The target was a nucleotide-binding universal stress protein of the UspA family, from Desulfovibrionaceae.

Target sequence: MKILMALDPFGDSKKVLDEAVRQAKSLNAMLTILAVAETFRDTEHDYAGLSGANEALFTQVRRKADAVKLEAIKHGVPPTVIVEAGPSPAQNILDWAEEEDADLIVMGHREKKGLDRFLLGSVTAKVIAHAQCSVFVVR

Starting minibinder: MSEDENEIKEVTLFSLGKDKVPFMFIFESGIEVFVQLSEDEEDDEDIEEEIEEILDLNDEERVLLREALKKRREEKEKLQ

The two are predicted to dock like this:
């Protein structure tokens, strides 16, 4: 059994981690935590996943992922942690779920207050629309 | 989106372990989506709106969700 937890590097990770840990223990599953540093493409160059303005972003995402890893270890579920960059975090999540043959994706969704009305889909909605395994959404 | 793919066939309450009970959406494909809401969500309309942000529900699927919400409210009233 394999669980992929998608970590929102700027959101509250406690509820999502608690659920991912609970599911991993209940299912006797391996846990992977994926954190994606969302980048946007500059009009000029496709820099190797990072723009010159975003070194701090990737470092921040990595720090968050490392902190969450330590919390998972404290709960007795040592995870594999992956930190990636990309313009579409939903696609990174879907690609990794397929690559690992994940049985469950655990992820959060922002409260209404954080939702932009001009966006037609959130990362979570895009994952659900294309996932080939079950998805657990924590709010 | 797809007219013959991934429609929701059943909406139910999943778990009785905590004060929160996640909704389980069972799709025609057999995929299950669980939505665990914050304990701050009390109004059925607010819950429905949050779920619609996550899932693109058609009219029939909204009926299923409303039935599940009604059952949830009735179960809460029994526990007093």
């Amino acid at each position: 059994m394999k669980i992929l937890m998608a970590l929102d590097p700027f959101g509250d990770s406690k509820k999502v981690l608690d659920e991912a840990v609970r599911q991993a223990k209940s299912l006797n599953a391996m846990l992977t935590i994926l954190a994606v540093a969302e980048t946007f493409r500059d009009t000029e160059h496709d820099y190797a996943g990072l723009s010159g303005a975003n070194e701090a972003l990737f470092t921040q995402v990595r720090r968050k992922a490392d902190a969450v890893k330590l919390e998972a270890i404290k709960h007795g579920v040592p995870p594999t942690v992956i930190v990636e960059a990309g313009p579409s975090p939903a696609q990174n999540i879907l690609d990794w779920a397929e690559e690992e043959d994940a049985d469950l994706i655990v992820m959060g969704h922002r409260e209404k207050k954080g939702l932009d009305r001009f966006l037609l889909g959130s990362v979570t909605a895009k994952v659900i629309a294309h996932a080939q395994c079950s998805v657990f959404v924590v709010r | 989106m797809s007219e013959d793919e991934n429609e929701i066939k059943e909406v139910t309450l999943f778990s009785l372990g905590k004060d929160k009970v996640p909704f389980m959406f069972i799709f025609e494909s057999g995929i299950e989506v669980f939505v665990q809401l914050s304990e701050d969500e009390e109004d059925d309309e607010d819950i429905e709106e949050e779920i619609e942000e996550i899932l693109d529900l058609n009219d029939e699927e909204r009926v299923l969700l409303r039935e599940a919400l009604k059952k949830r409210r009735e179960e809460k009233e029994k526990l007093q």

All structures and binding effects here were computed, and none were measured.

The first mutant changed the binder's phenylalanine 34 to leucine and isoleucine 54 to alanine, and predicted binding fell sharply against the reference, the starting design. Phe34, in the third strand, had packed against target Phe136 and made backbone hydrogen bonds with Val135 and Val137. Ile54, in the first helix, had rested against target His109 and Val137. The mutant could not be placed reliably, perhaps because both changes removed hydrophobic bulk.

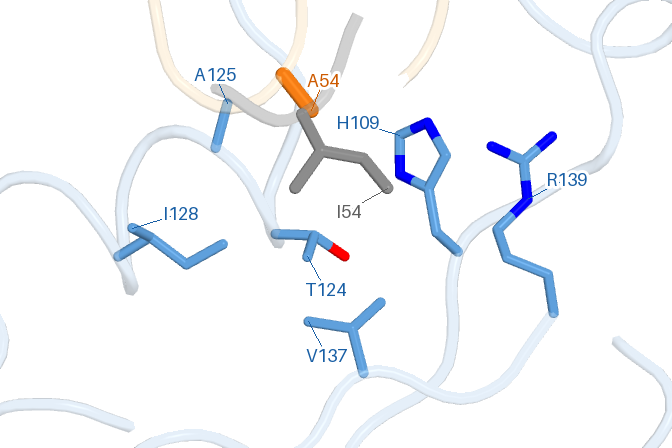
Isoleucine 54 to alanine on the earlier pose near target His109 and Val137, with the old side chain gray, the new one orange and target residues blue. The close-ups each come from a single predicted structure, whose polar contacts are dashed; the text goes by what most predictions agree on, which may be fewer bonds.

Lysine 76 to tyrosine behaved as a badly compromised binder in the model, with no dependable binding position. Lys76 sat in the second helix and had no consistent contact with the target, so the contacts did not explain the loss.

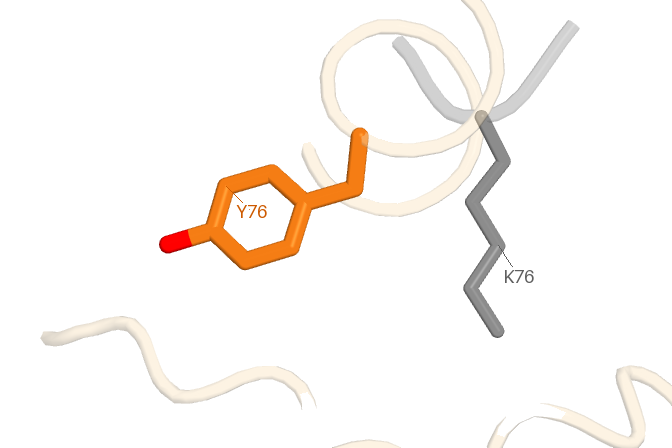
Lysine 76 to tyrosine on the earlier pose, with no target residue close enough to draw.

Isoleucine 31 to tryptophan with isoleucine 54 to tyrosine came out far worse than the reference in the prediction. Ile31, in the third strand, had lain against target Gln132 and Cys133, and Ile54 against His109 and Val137. No convincing complex emerged. Either large ring might have crowded its site.

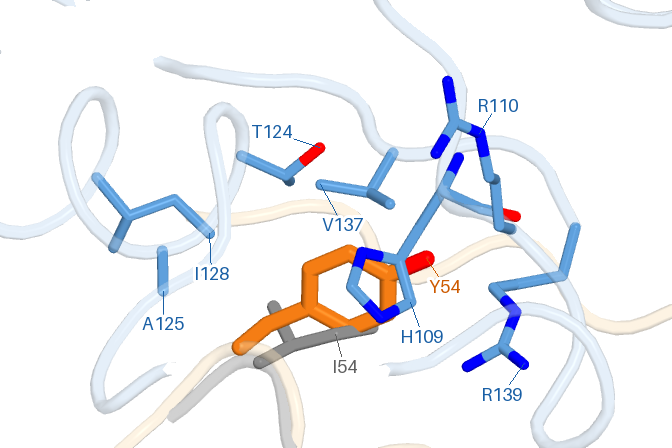
Isoleucine 54 to tyrosine on the earlier pose, near target His109, Thr124, Ile128 and Val137.

The binder with glutamate 32 to proline was predicted to fall far short of the reference, and its placement was uncertain. Glu32 had hydrogen bonded through its backbone to target Ser134 and paired backbone to backbone with Val135. Proline lacks an amide hydrogen and fits poorly within a strand, so it probably disrupted that pairing.

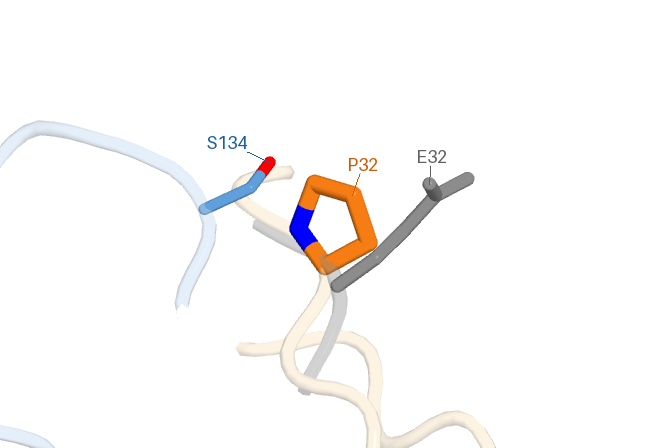
Glutamate 32 to proline beside target Ser134.

According to the model, valine 33 to tryptophan greatly decreased binding. Val33, in the third strand, had packed against Ile128 on a target helix. The mutant had no trustworthy pose, and a plausible reading was that the indole was too large for the space between that strand and helix.

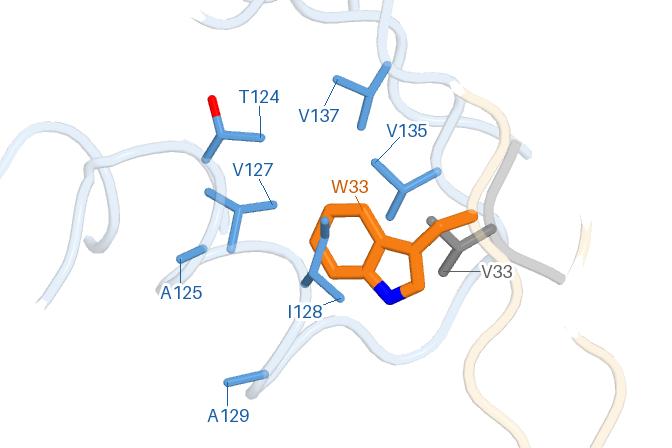
Valine 33 to tryptophan on the earlier pose, among target Thr124, Ile128, Val135 and Val137.

With glutamine 36 to arginine, the binder was expected to associate much less readily, and the model found no clear place for it. Gln36 had packed against target Phe136 and extended the strand pairing to Val137 and Arg139. Nearby target Lys15, Arg22 and Arg139 might have made another positive charge unwelcome.

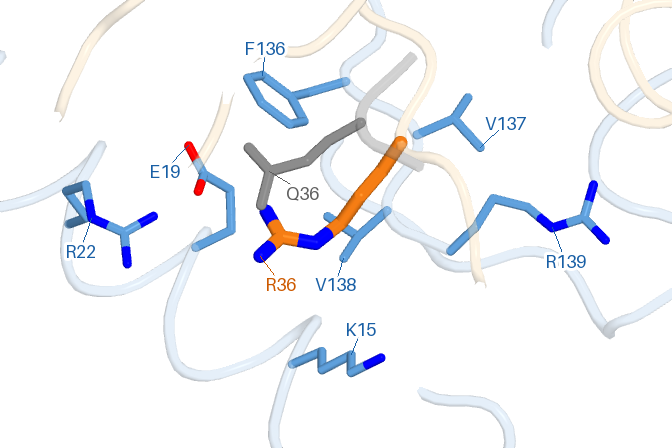
Glutamine 36 to arginine on the earlier pose, near target Lys15, Glu19, Arg22, Phe136 and Arg139.

Valine 33 to isoleucine with serine 38 to aspartate lowered predicted binding. Ile33 kept the contact with target Ile128 and added Val135. Ser38, further along the strand, had only grazed target Lys15 and Arg139, whereas Asp38 formed a salt bridge with Lys15. Both changes looked like gains, so the contacts did not account for the result.

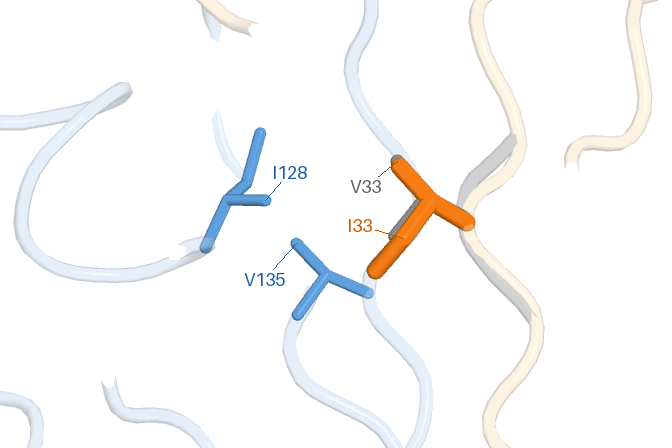
Valine 33 to isoleucine beside target Ile128 and Val135.

Glutamate 50 to glutamine behaved about like the reference in the model. Glu50, in the first helix, had packed against target Arg139 and formed a salt bridge with it. Gln50 kept the packing and made a hydrogen bond instead, suggesting that the charge was dispensable here. The change was not carried forward.

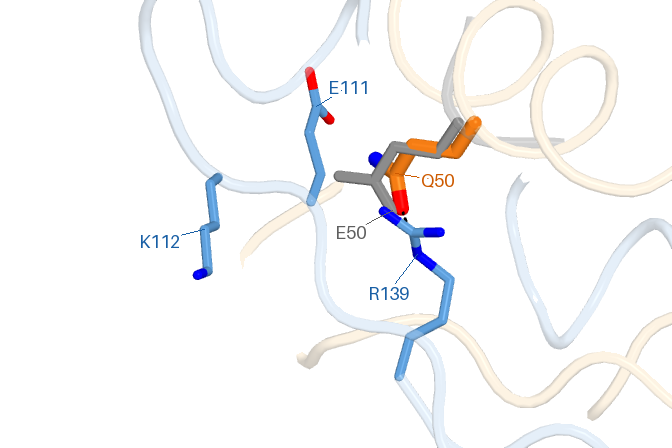
Glutamate 50 to glutamine near target Glu111, Lys112 and Arg139.

Glutamine 36 to histidine gave far weaker predicted binding than the reference. His36 still packed against target Phe136 and kept the backbone bonds to Val137 and Arg139, so the contacts offered no explanation. Since neutral histidine is unlikely to suffer repulsion, charge alone seemed insufficient to explain this position's sensitivity.

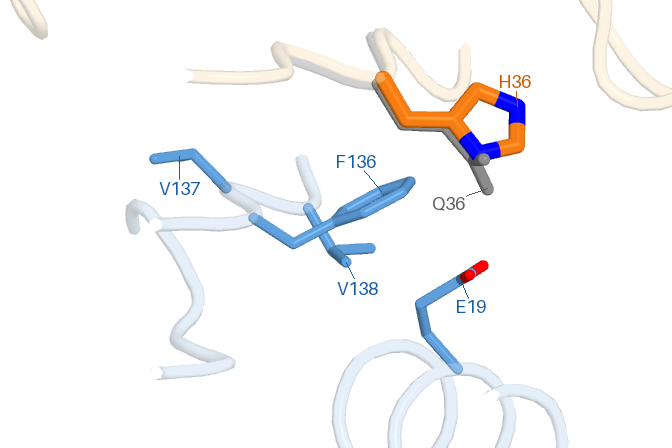
Glutamine 36 to histidine near target Glu19 and Phe136.

The binder with glutamate 32 to tyrosine and isoleucine 54 to asparagine heavily underperformed the reference in the prediction, and could not be positioned with confidence. Tyrosine could in principle have kept the backbone bonds to target Ser134 and Val135. Asparagine put a polar amide where Ile54 had met target His109 and Val137, which might have been costly, but the effects could not be separated.

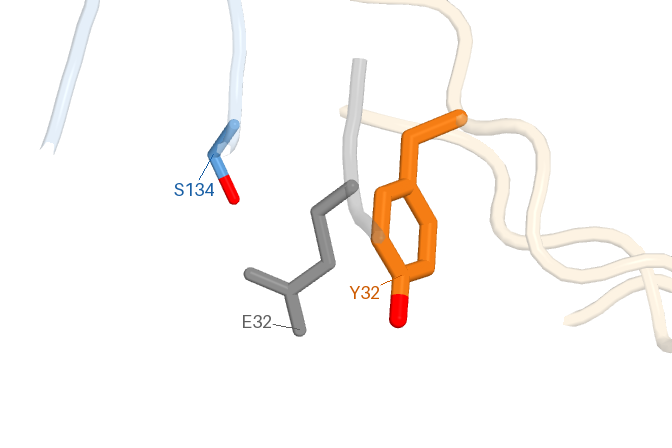
Glutamate 32 to tyrosine on the earlier pose, beside target Ser134.

According to the model, isoleucine 54 to leucine with glutamate 67 to lysine increased binding. Leu54 kept target His109 and traded Val137 for Thr124 and Ile128. Leucine branches one carbon further out than isoleucine, which may have helped it reach the target helix. Position 67, in the second helix, made no lasting target contact before or after, though a contribution from its charge reversal could not be excluded. This mutant became the reference.

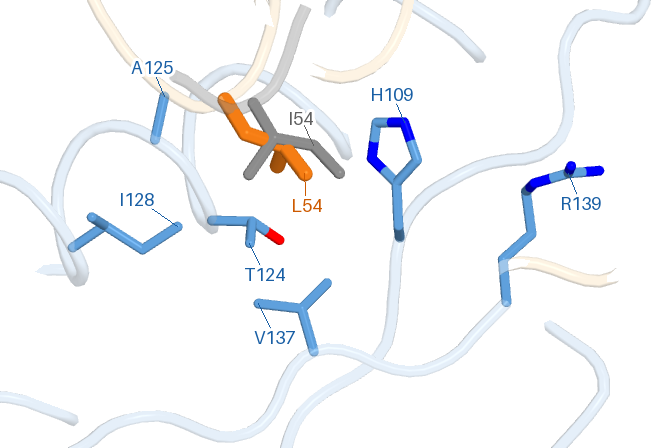
Isoleucine 54 to leucine among target His109, Thr124, Ile128 and Val137.

With glutamine 36 to methionine and serine 38 to aspartate, the binder was expected to associate less readily than the new reference. Met36 preserved the packing on target Phe136 and the backbone bonds to Val137 and Arg139, while Asp38 again bridged to Lys15. Both mutants carrying Asp38 had now lost ground, possibly because aspartate is a poor strand former, but it was never tested alone.

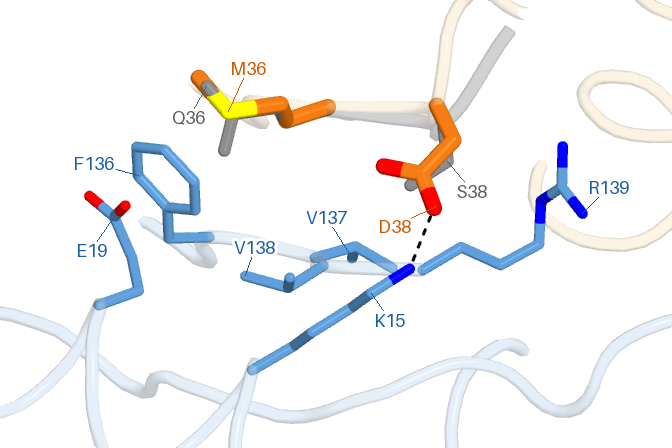
Glutamine 36 to methionine and serine 38 to aspartate near target Lys15, Glu19, Phe136 and Arg139.

Glutamate 32 to glycine made predicted binding drop steeply and left no reliable complex. Glycine retains the backbone groups that had bonded to target Ser134 and Val135, but its flexibility probably loosened the strand. Like proline, it pointed to a need for steady backbone geometry here.

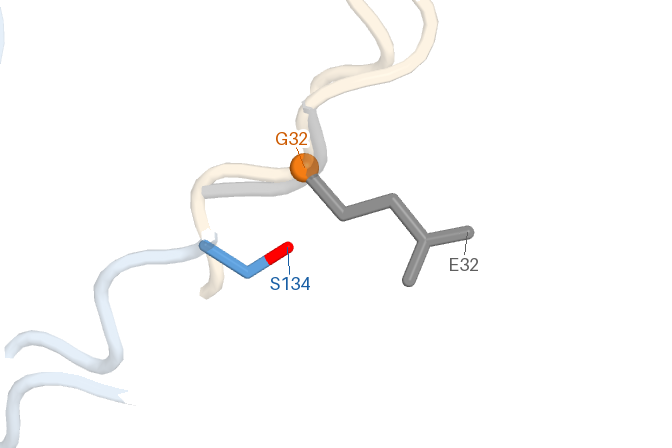
Glutamate 32 to glycine beside target Ser134.

Valine 33 to alanine with serine 38 to asparagine was modelled as a much poorer binder, with no well-defined pose. Alanine cut back the side chain that had met target Ile128, and asparagine replaced a serine that only brushed target Lys15 and Arg139. Lost packing at position 33 was a reasonable suspect, though not an isolated one.

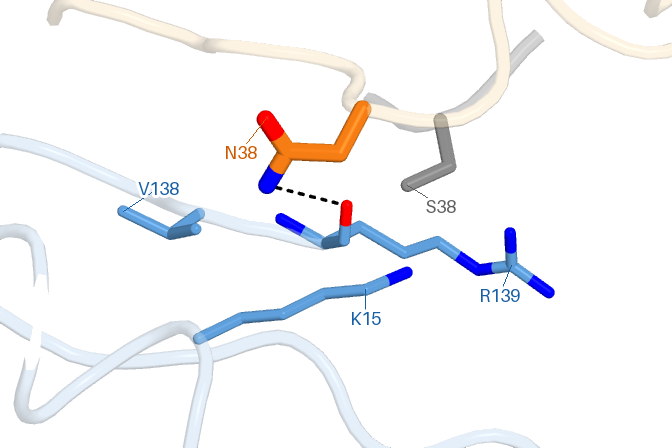
Serine 38 to asparagine near target Lys15, Val138 and Arg139.

Phenylalanine 34 to glutamate with leucine 54 to methionine came out far below the reference in the prediction, without a credible binding position. Glutamate put a charge where an aromatic ring had packed against target Phe136. Methionine brought a more flexible chain to the patch formed by target His109, Thr124 and Ile128. Either could have weakened the fit.

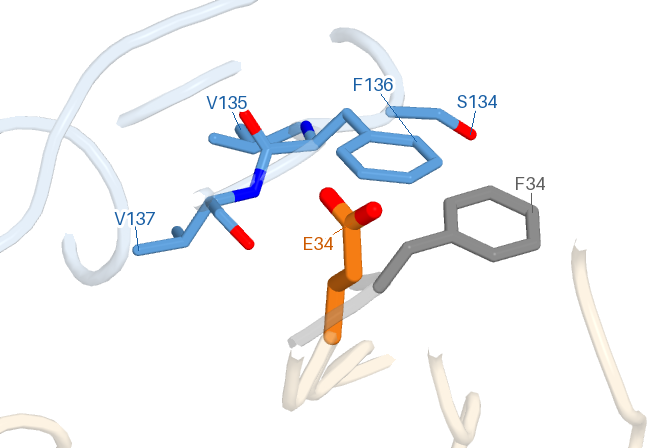
Phenylalanine 34 to glutamate on the earlier pose, beside target Ser134 to Val137.

The binder with isoleucine 31 to valine and leucine 37 to proline was predicted to underperform the reference. Where Ile31 had packed against target Gln132 and Cys133, the shorter Val31 only skimmed Ala131 through Ser134. Position 37 touched target Arg139 lightly both before and after, but neighboring binder Gln36 lost its packing on target Phe136. Proline may have distorted the strand, so that contacts loosened at both ends.

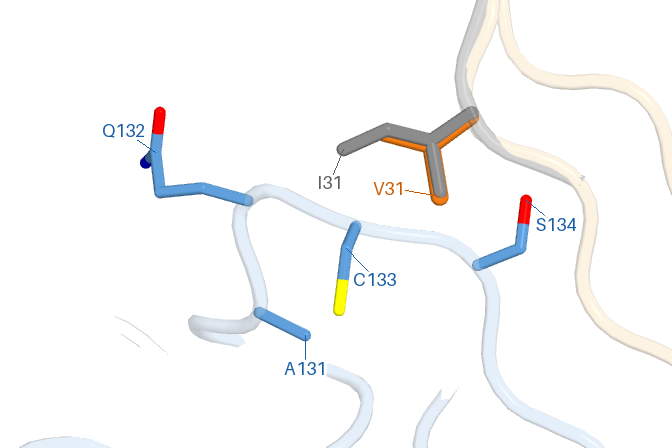
Isoleucine 31 to valine near target Ala131, Gln132, Cys133 and Ser134.

According to the model, glutamate 50 to alanine improved binding. Ala50 still packed against target Arg139 but gave up the salt bridge, and binder Glu53 formed one with Arg139 instead. Since glutamine had made little difference, removing the charge was apparently not enough, and the smaller side chain may have let Arg139 settle against Glu53. This mutant became the reference.

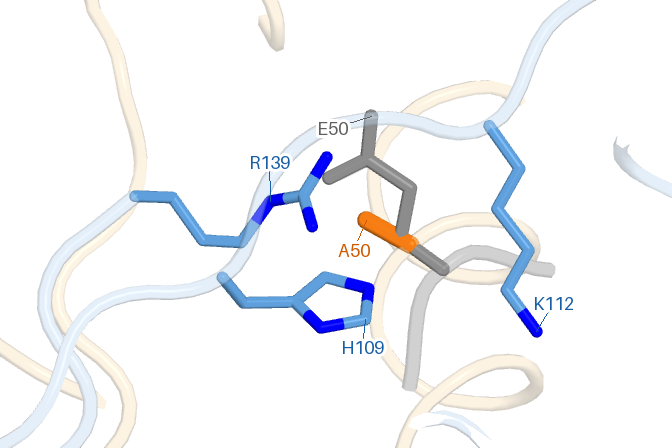
Glutamate 50 to alanine near target His109, Lys112 and Arg139.

With proline 22 to threonine and glutamate 32 to arginine, the binder was expected to associate more readily than the reference. Thr22, in the second strand, packed against target Phe136 as proline had, and Arg32 kept the backbone bonds to Ser134 and Val135. The gains appeared elsewhere: binder Gln36 hydrogen bonded to target Glu19, and binder Glu49 packed against target Arg117 and formed a salt bridge with it. Threonine suits a strand better than proline and may have adjusted the sheet, but neither change could be credited alone. Both were kept.

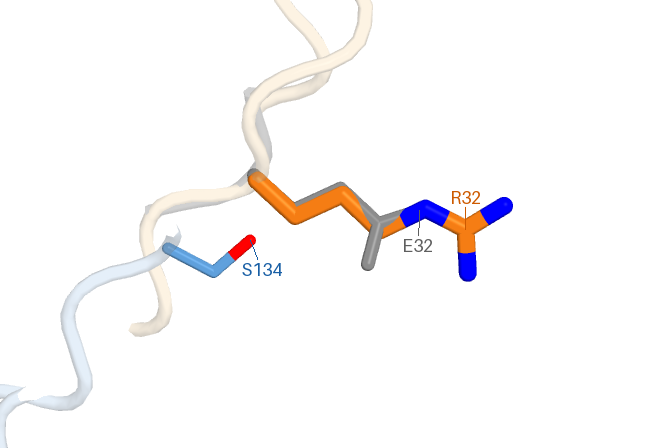
Glutamate 32 to arginine beside target Ser134.

That mutant was the best overall, with a confidently modelled interface and far stronger predicted binding than the start. It carried proline 22 to threonine, glutamate 32 to arginine, glutamate 50 to alanine, isoleucine 54 to leucine and glutamate 67 to lysine.

Final sequence: MSEDENEIKEVTLFSLGKDKVTFMFIFESGIRVFVQLSEDEEDDEDIEEAIEELLDLNDEERVLLRKALKKRREEKEKLQ

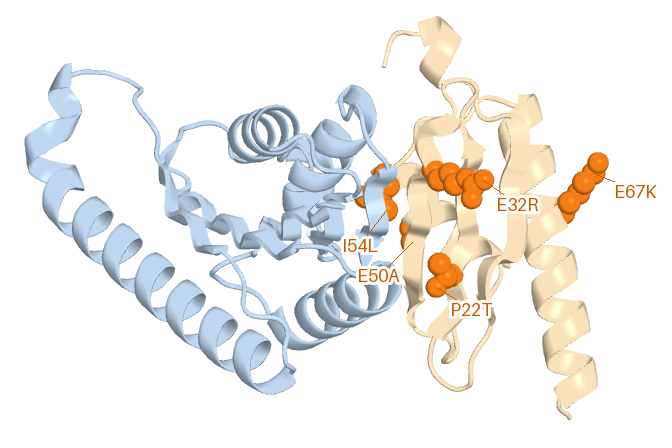
The final complex, with the target pale blue, the binder pale orange and the side chains that differ from the start as orange spheres.

For this target, the predictions favored a binder strand paired with target Ser134 through Arg139, using the backbones of binder positions 32, 34 and 36. Position 32 accepted glutamate or arginine, but not proline or glycine. The favored side chains along that strand were isoleucine at 31 against target Gln132 and Cys133, compact valine at 33 against Ile128, and phenylalanine at 34 against Phe136. Glutamine at 36, which finally reached target Glu19, fared better than every replacement tried, and binder Thr22 also covered target Phe136.

On the binder's first helix, the predictions favored leucine at 54, in the end touching target His109, Thr124, Ile128 and Val137. They also favored small alanine at 50, with glutamates at 49 and 53 to meet target Arg117 and Arg139. They argued against tryptophan at 33 and, for reasons unclear, tyrosine at 76. Evidence from paired changes further cautioned against losing the ring at 34, putting tiny, polar or aromatic residues at 54, and adding proline at 37 or aspartate at 38, despite the latter's salt bridge.